The starting design is a nanobody directed at a YbhB/YbcL family Raf kinase inhibitor-like protein, and it sits mainly on the target's loops.

Target sequence: MRRLVLVSAGLLSVLVAQGAEMDLNSQAFRPGGMIPAKYTCDGADISPPLTLPDPPAGTKSFALIMDDPDAPVGTWVHWVIWNIPATTRALEENIPKTASLPNGARQGTNDFKRIGYGGPCPPSGTHRYFFKLYALDTTLNLPPETTKSVLEDTMRGHILVQADLIGKYTR

Starting nanobody: QVQLQESGGGLVQPGGSLRLSCAASGSITDLNVVGWYRQAPGKQREPVAISLDAGTMRYAEPVKGRFTISRDNAQNKVYLQMNSLKPEDTAVYYCWLLSLPTKRHSWGQGTQVTVSS

Predicted starting complex, target first:
Amino acid sequence: MRRLVLVSAGLLSVLVAQGAEMDLNSQAFRPGGMIPAKYTCDGADISPPLTLPDPPAGTKSFALIMDDPDAPVGTWVHWVIWNIPATTRALEENIPKTASLPNGARQGTNDFKRIGYGGPCPPSGTHRYFFKLYALDTTLNLPPETTKSVLEDTMRGHILVQADLIGKYTR
Amino acid sequence: QVQLQESGGGLVQPGGSLRLSCAASGSITDLNVVGWYRQAPGKQREPVAISLDAGTMRYAEPVKGRFTISRDNAQNKVYLQMNSLKPEDTAVYYCWLLSLPTKRHSWGQGTQVTVSS
Repeated sequence: MRRLVLVSAGLLSVLVAQGAEMDLNSQAFRPGGMIPAKYTCDGADISPPLTLPDPPAGTKSFALIMDDPDAPVGTWVHWVIWNIPATTRALEENIPKTASLPNGARQGTNDFKRIGYGGPCPPSGTHRYFFKLYALDTTLNLPPETTKSVLEDTMRGHILVQADLIGKYTR
Repeated sequence: QVQLQESGGGLVQPGGSLRLSCAASGSITDLNVVGWYRQAPGKQREPVAISLDAGTMRYAEPVKGRFTISRDNAQNKVYLQMNSLKPEDTAVYYCWLLSLPTKRHSWGQGTQVTVSS
């Protein structure tokens, strides 16, 4: 007699839906597009505007890491920020370069040895800049000297979903 | 603007050694990332070695164990000691500096290194 193999996709569908529904965007450039000079060392060197998604249920905060894997002899970290309130839907351009932000978010140290955003500044050629947004099930208690590696270690086990936005810049 | 001038290039046999020097027109501090790039004929310029500060060095994989970058902040100089040279090391070598406060990049004019029998 006919055997119906029903693979319940219920659990898998929930996990896929959480991952597939979180997108990070910017009004300043399209995914994979060129980052305007305004947000780079050739311009005002301020953070671009970001549109944050609705996070999955259980999200307590966002974190964001911006880095350049195409930098000479290693990845260059441009921005480290955490404890972005889970209700946040936009980061306006030109986030202050301070350890504490009015919304309760915190910023760490980039590879320019500064707190906050440091824009694209490739020595030559076209580099890819990854804006990596993490939805976390907790908030984090980290000092202002926090680097990418410390943030990543502390986030481990707390990441519900990640979204990436890639921009490019040529010099 | 910091101006950079390389010296010490030349012709050397395989297995030989060269030491490149780079003189900077201004102060080199631990707020300057300094390094060496190279460009072989028909290829793109590639990073070779970077000194992030007085104690932190990074090397491209093809030169690890053979090349050593160093800096002398007191004399405003950067060096590249190149040992066990191979024909594939033949290139124009460029000194490079990044000022972390200003994010300005500076490049030297280049010095030719030729590894040939």

Numbering is sequential along each chain, with no antibody scheme. The nanobody's framework residues Y37 and P47 and CDR2 residues I50 and R58 gather around target P72 and V73. CDR3 runs across target W76, F112, K113, C121 and P123, with framework W107 also against P123. Nanobody D53 forms a salt bridge with target K113, as nanobody K103 does with target D45.

All structures and binding outcomes here are computed estimates, and none has been measured. Each mutant is compared with the parent sequence, the best design up to that point. Residues belong to the nanobody unless marked as the target's.

The L100M mutation changes a CDR3 leucine lying against target W76, F112 and K113. The mutant is predicted to bind much more weakly, and the parent sequence stays. No reliable pose emerges, so its contacts are unknown. Flexible methionine may fill this largely aromatic site less well than leucine does.

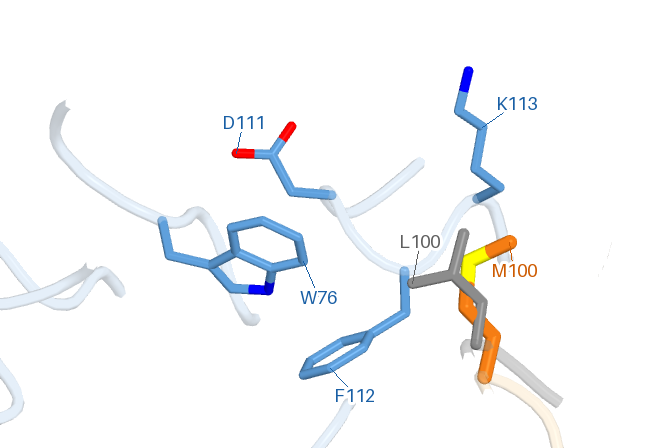
L100M with target W76, D111, F112 and K113, showing the old side chain in gray, the new one in orange and the target's residues in blue. Dashes in these pictures mark polar contacts in a single prediction; only those that persist from model to model count as bonds in the text.

Y59L replaces a CDR2 tyrosine that only grazes target V73. Predicted binding is about the same, and the mutation is not kept. Leucine makes the same marginal contact, suggesting that the aromatic ring adds little.

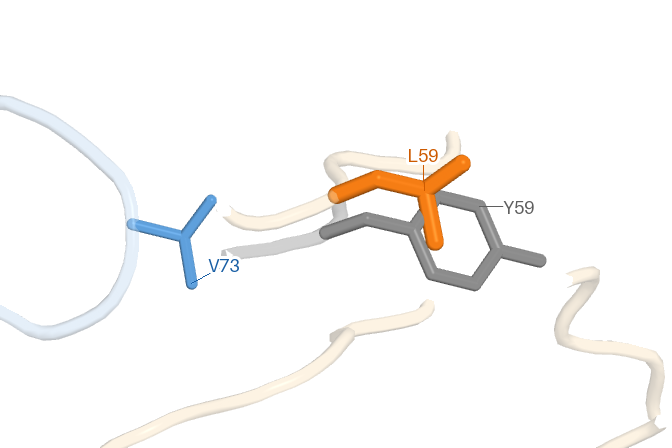
Y59L beside target V73.

The next mutant combines R58I, where arginine rests on target V73, with L100I, at the leucine against target W76, F112 and K113. It is predicted to bind far more weakly and is dropped. The complex cannot be modelled with confidence. Isoleucine branches closer to the backbone than leucine and may fit poorly at 100, but either mutation could be responsible.

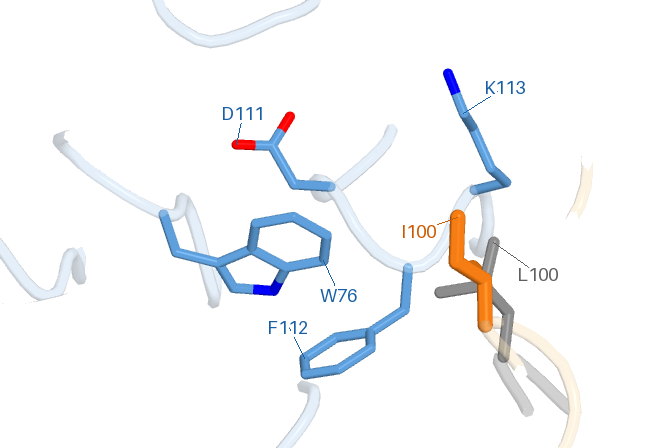
L100I with target W76, D111, F112 and K113.

Y59V returns to the tyrosine at the edge of target V73. This mutant is predicted to bind more tightly and becomes the parent sequence. Valine still only brushes V73, while V33 in CDR1 gains a contact with target W76. The benefit may be indirect, through how the nanobody sits, since the contact at 59 does not explain it.

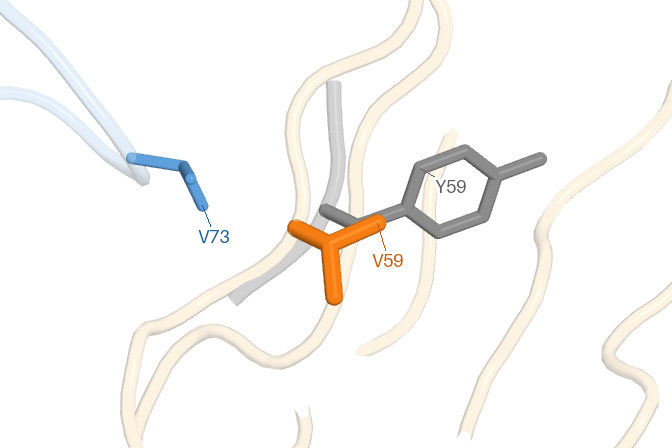
Y59V beside target V73.

A54E puts an acid in place of a CDR2 alanine with no lasting target contact. The prediction is essentially unchanged, so alanine stays. Glutamate finds no steady partner either and probably faces solvent.

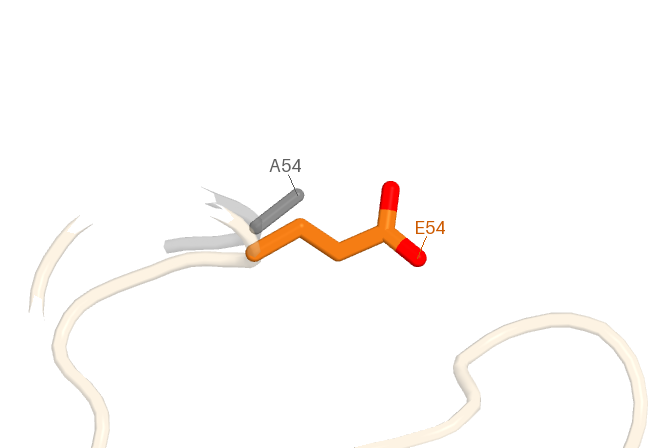
A54E, with no target residue close enough to be drawn.

L52A and R58G shorten two CDR2 side chains, one skimming target W76 and the other lying on target V73. The pair is predicted to bind more weakly and is set aside. Neither new residue holds a contact, and target K113 loses both a backbone hydrogen bond from the parent's D30 and its packing with L100. Removing this bulk may loosen the fit, though the two effects cannot be separated.

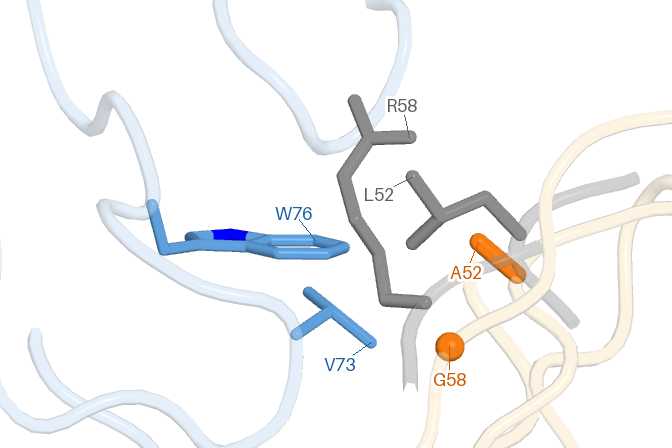
R58G and L52A with target V73 and W76.

R58I now comes with K103Q, which changes a CDR3 lysine that touches target C41 and F112 and pairs with target D45. The mutant is expected to bind more weakly, and neither mutation is retained. I58 still meets target V73. Q103 trades the salt bridge for hydrogen bonds to target D45 and R114 and lies against target F112 and R114. H105 gains packing with target C121, but the links from D30 to target K113 and V33 to target W76 disappear. These losses may outweigh the new contacts.

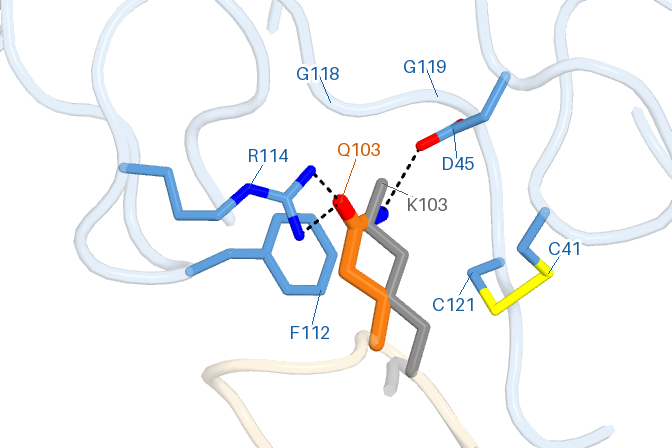
K103Q with target C41, D45, F112, R114, G118, G119 and C121.

R58I alone again replaces the arginine on target V73. Weaker binding is predicted, and R58 stays. Isoleucine keeps that contact, yet V33 comes away from target W76, so arginine may help position the nanobody. This mutation could account for the preceding result, leaving the effect of K103Q uncertain.

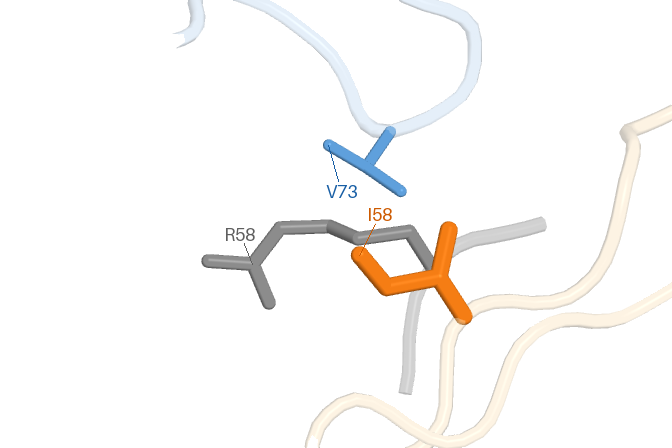
R58I beside target V73.

L52P and L98F change two leucines at target W76, the first in glancing contact from CDR2 and the second resting on it from CDR3. Together they are predicted to bind more tightly, and both enter the parent sequence. P52 lightly touches target K113, while F98 settles against target F112 and C121. An aromatic ring plausibly suits that nonpolar patch, and proline may stiffen CDR2, but neither is tested alone.

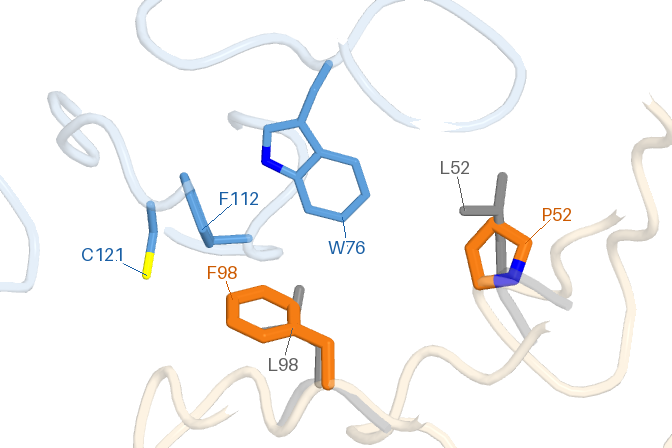
L98F and L52P with target W76, F112 and C121.

V59K puts a positive charge where valine brushes target V73. The mutant is predicted to bind more weakly and is not carried forward. Lysine has no steady contact. R58 gains a hydrogen bond to the backbone of target V73, while D30 loses its bond to target K113. Position 59 again seems to act through other residues.

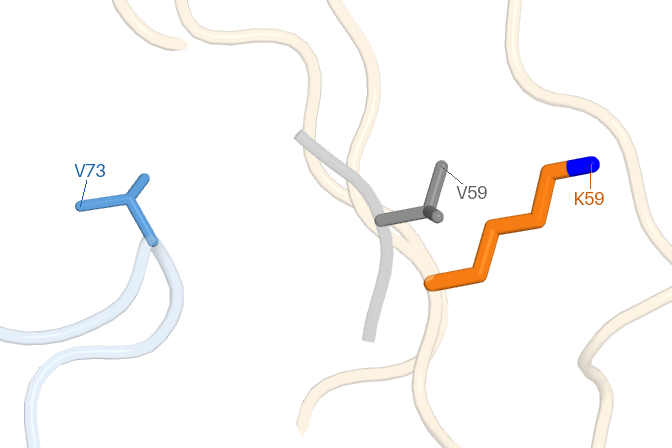
V59K beside target V73.

D30N alters the CDR1 residue with a backbone hydrogen bond to target K113, and F98Y adds a hydroxyl to the ring against target F112 and C121. The prediction is for much weaker binding, so the parent sequence stands. There is no dependable pose to inspect. Losing a negative charge near a lysine or burying a hydroxyl could each be costly.

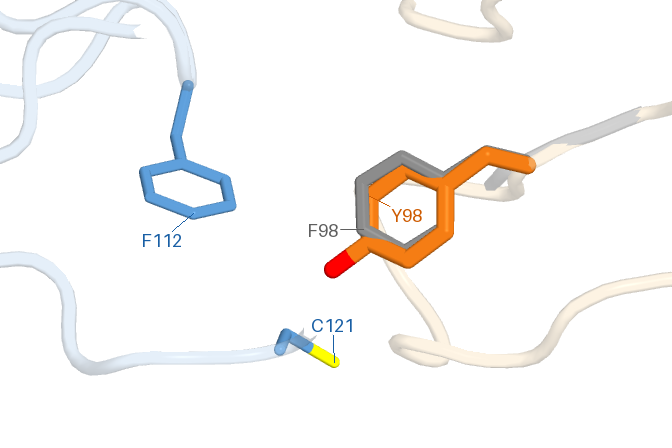
F98Y, laid onto the parent's pose, with target F112 and C121.

F98W enlarges that same ring, while H105N replaces a CDR3 histidine that hydrogen-bonds to the backbone of target C121 and lies against target P122 and P123. This mutant is predicted to bind far more weakly and is discarded. The pose shifts, with W98 on target C121 and P123 and N105 bonded to the backbone of target P123. P52 reaches target W76, and R58 gains a hydrogen bond to the backbone of target T75 and a salt bridge with target D111. However, L100 leaves target W76 and K113, and D30 loses its bond. The new polar contacts apparently cannot make up for displacing CDR3.

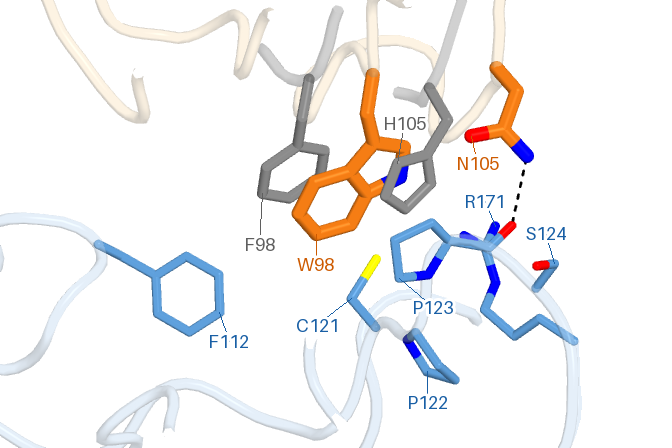
F98W and H105N with target F112, C121, P122, P123, S124 and R171.

K103L changes the lysine that touches target C41 and F112 and forms the salt bridge with target D45. Tighter binding is predicted, and L103 joins the parent sequence. Leucine keeps both packing contacts without the salt bridge, and L100 gains a backbone hydrogen bond to target R114. Nonpolar contact seems to matter more here than charge pairing, perhaps because target R114 is also nearby.

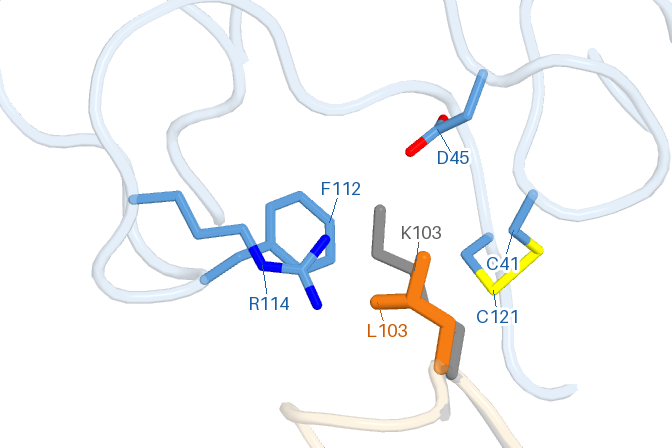
K103L with target C41, D45, F112, R114 and C121.

P101I replaces a CDR3 proline that makes a backbone hydrogen bond to target R114. The mutant is predicted to bind more weakly, and proline is retained. The bond survives, so the contacts do not explain the loss. Proline may hold the loop in a favorable shape.

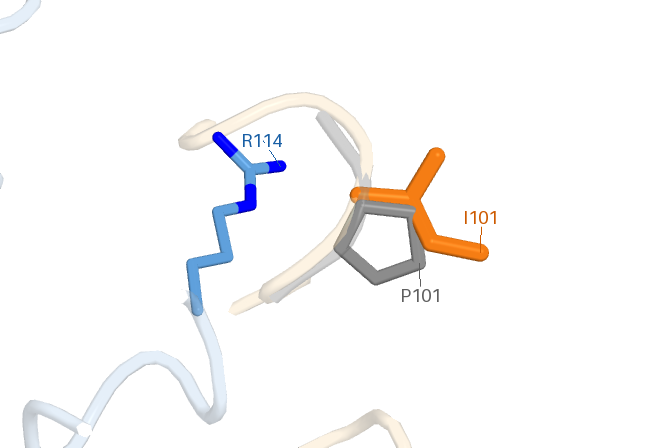
P101I beside target R114.

H105V changes the histidine bonded to the backbone of target C121 and resting on target P122 and P123. Predicted binding is much weaker, so H105 stays. Valine keeps only the contact with target P123. Like the earlier asparagine, it fails to combine the bond to C121 with packing on the prolines, which is probably histidine's value.

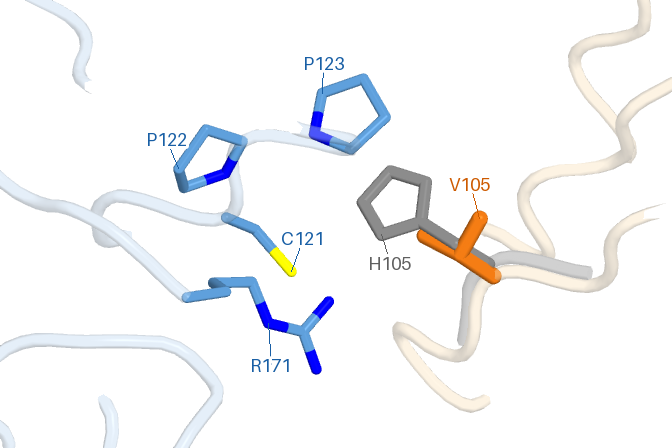
H105V with target C121, P122, P123 and R171.

F98W by itself replaces the phenylalanine against target F112 and C121. It is expected to bind more weakly and is not adopted. Tryptophan keeps those contacts and adds target W76, while P52 and the R58 hydrogen bond reach target V73. L100 loses target K113, however, suggesting that the larger ring crowds the loop. The drop is smaller than with H105N included, which points to a cost from that mutation too.

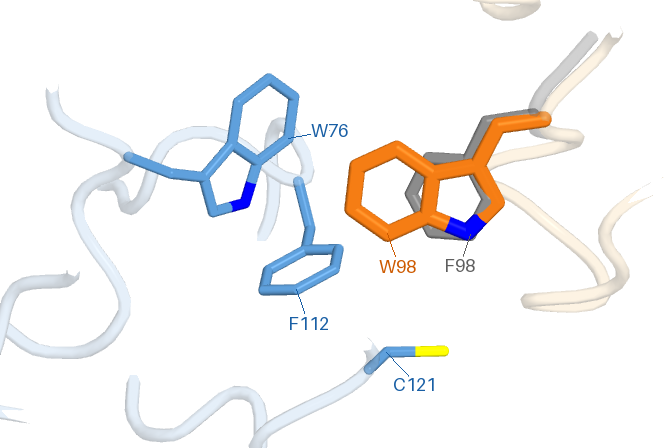
F98W with target W76, F112 and C121.

T56S changes a CDR2 residue with no steady contact, and L103R replaces the leucine against target C41 and F112. The pair is predicted to bind more weakly, leaving the parent sequence unchanged. S56 stays clear of the target. R103 keeps the packing, adds target C121, restores the salt bridge with target D45 and bonds to the backbone of target G119. It also brings a like charge near target R114, whose bond with L100 is lost. Repulsion is a plausible cause, although T56S may contribute.

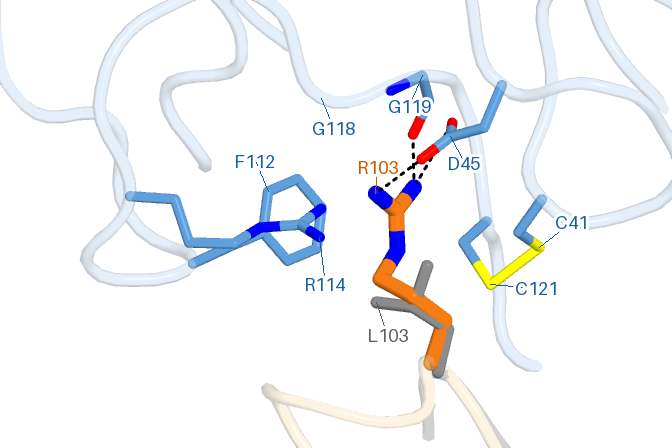
L103R with target C41, D45, F112, R114, G118, G119 and C121.

F98Y alone adds a hydroxyl to the ring on target F112 and C121. The mutant is predicted to bind much more weakly, and F98 stays. Tyrosine touches the same residues, so the contacts offer no explanation. The hydroxyl may be buried without a partner, which could also account for the result with D30N.

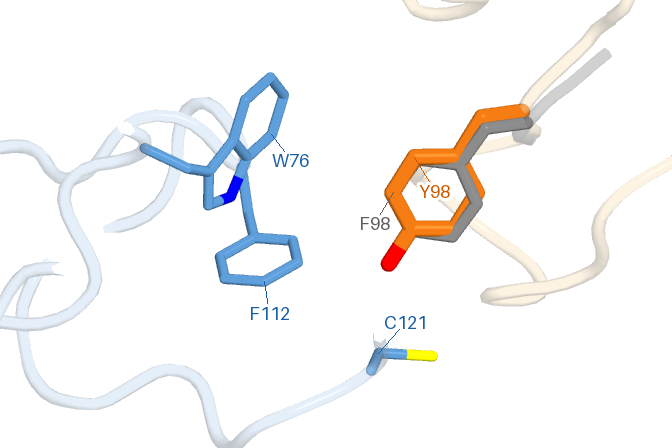
F98Y with target W76, F112 and C121.

The best design overall carries L52P, Y59V, L98F and K103L. It has a confidently modelled interface and is predicted to bind much more tightly than the start.

Final nanobody: QVQLQESGGGLVQPGGSLRLSCAASGSITDLNVVGWYRQAPGKQREPVAISPDAGTMRVAEPVKGRFTISRDNAQNKVYLQMNSLKPEDTAVYYCWLFSLPTLRHSWGQGTQVTVSS

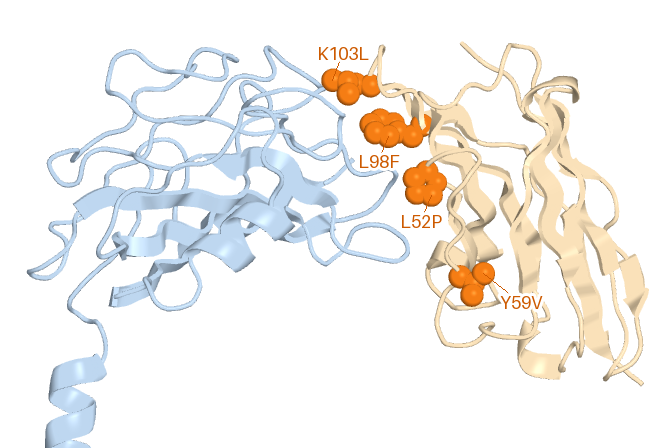
The final complex, with the target in pale blue, the nanobody in pale orange and side chains that differ from the start as orange spheres.

Against this target, the predictions favor a closely fitted, largely nonpolar CDR3. That means phenylalanine at 98 against target F112 and C121, leucine at 100 against target W76, F112 and K113, and leucine at 103 against target C41 and F112. Proline is favored at 101, where the backbone bonds to target R114, and histidine at 105, where it bonds to target C121 and lies on target P122 and P123. Around this core, Y37, P47, I50, R58, W96 and W107 cover target P72, V73 and P123, while D30 and V33 reach target K113 and W76. Arginine is preferred at 58 and valine at 59.

The predictions disfavor a hydroxyl or larger ring at 98, methionine at 100, isoleucine at 58 or 101, lysine at 59, replacing H105, and positive charge at 103. Extra hydrogen bonds and salt bridges do not by themselves improve predicted binding, and they often come at the expense of the contacts at target W76 and K113.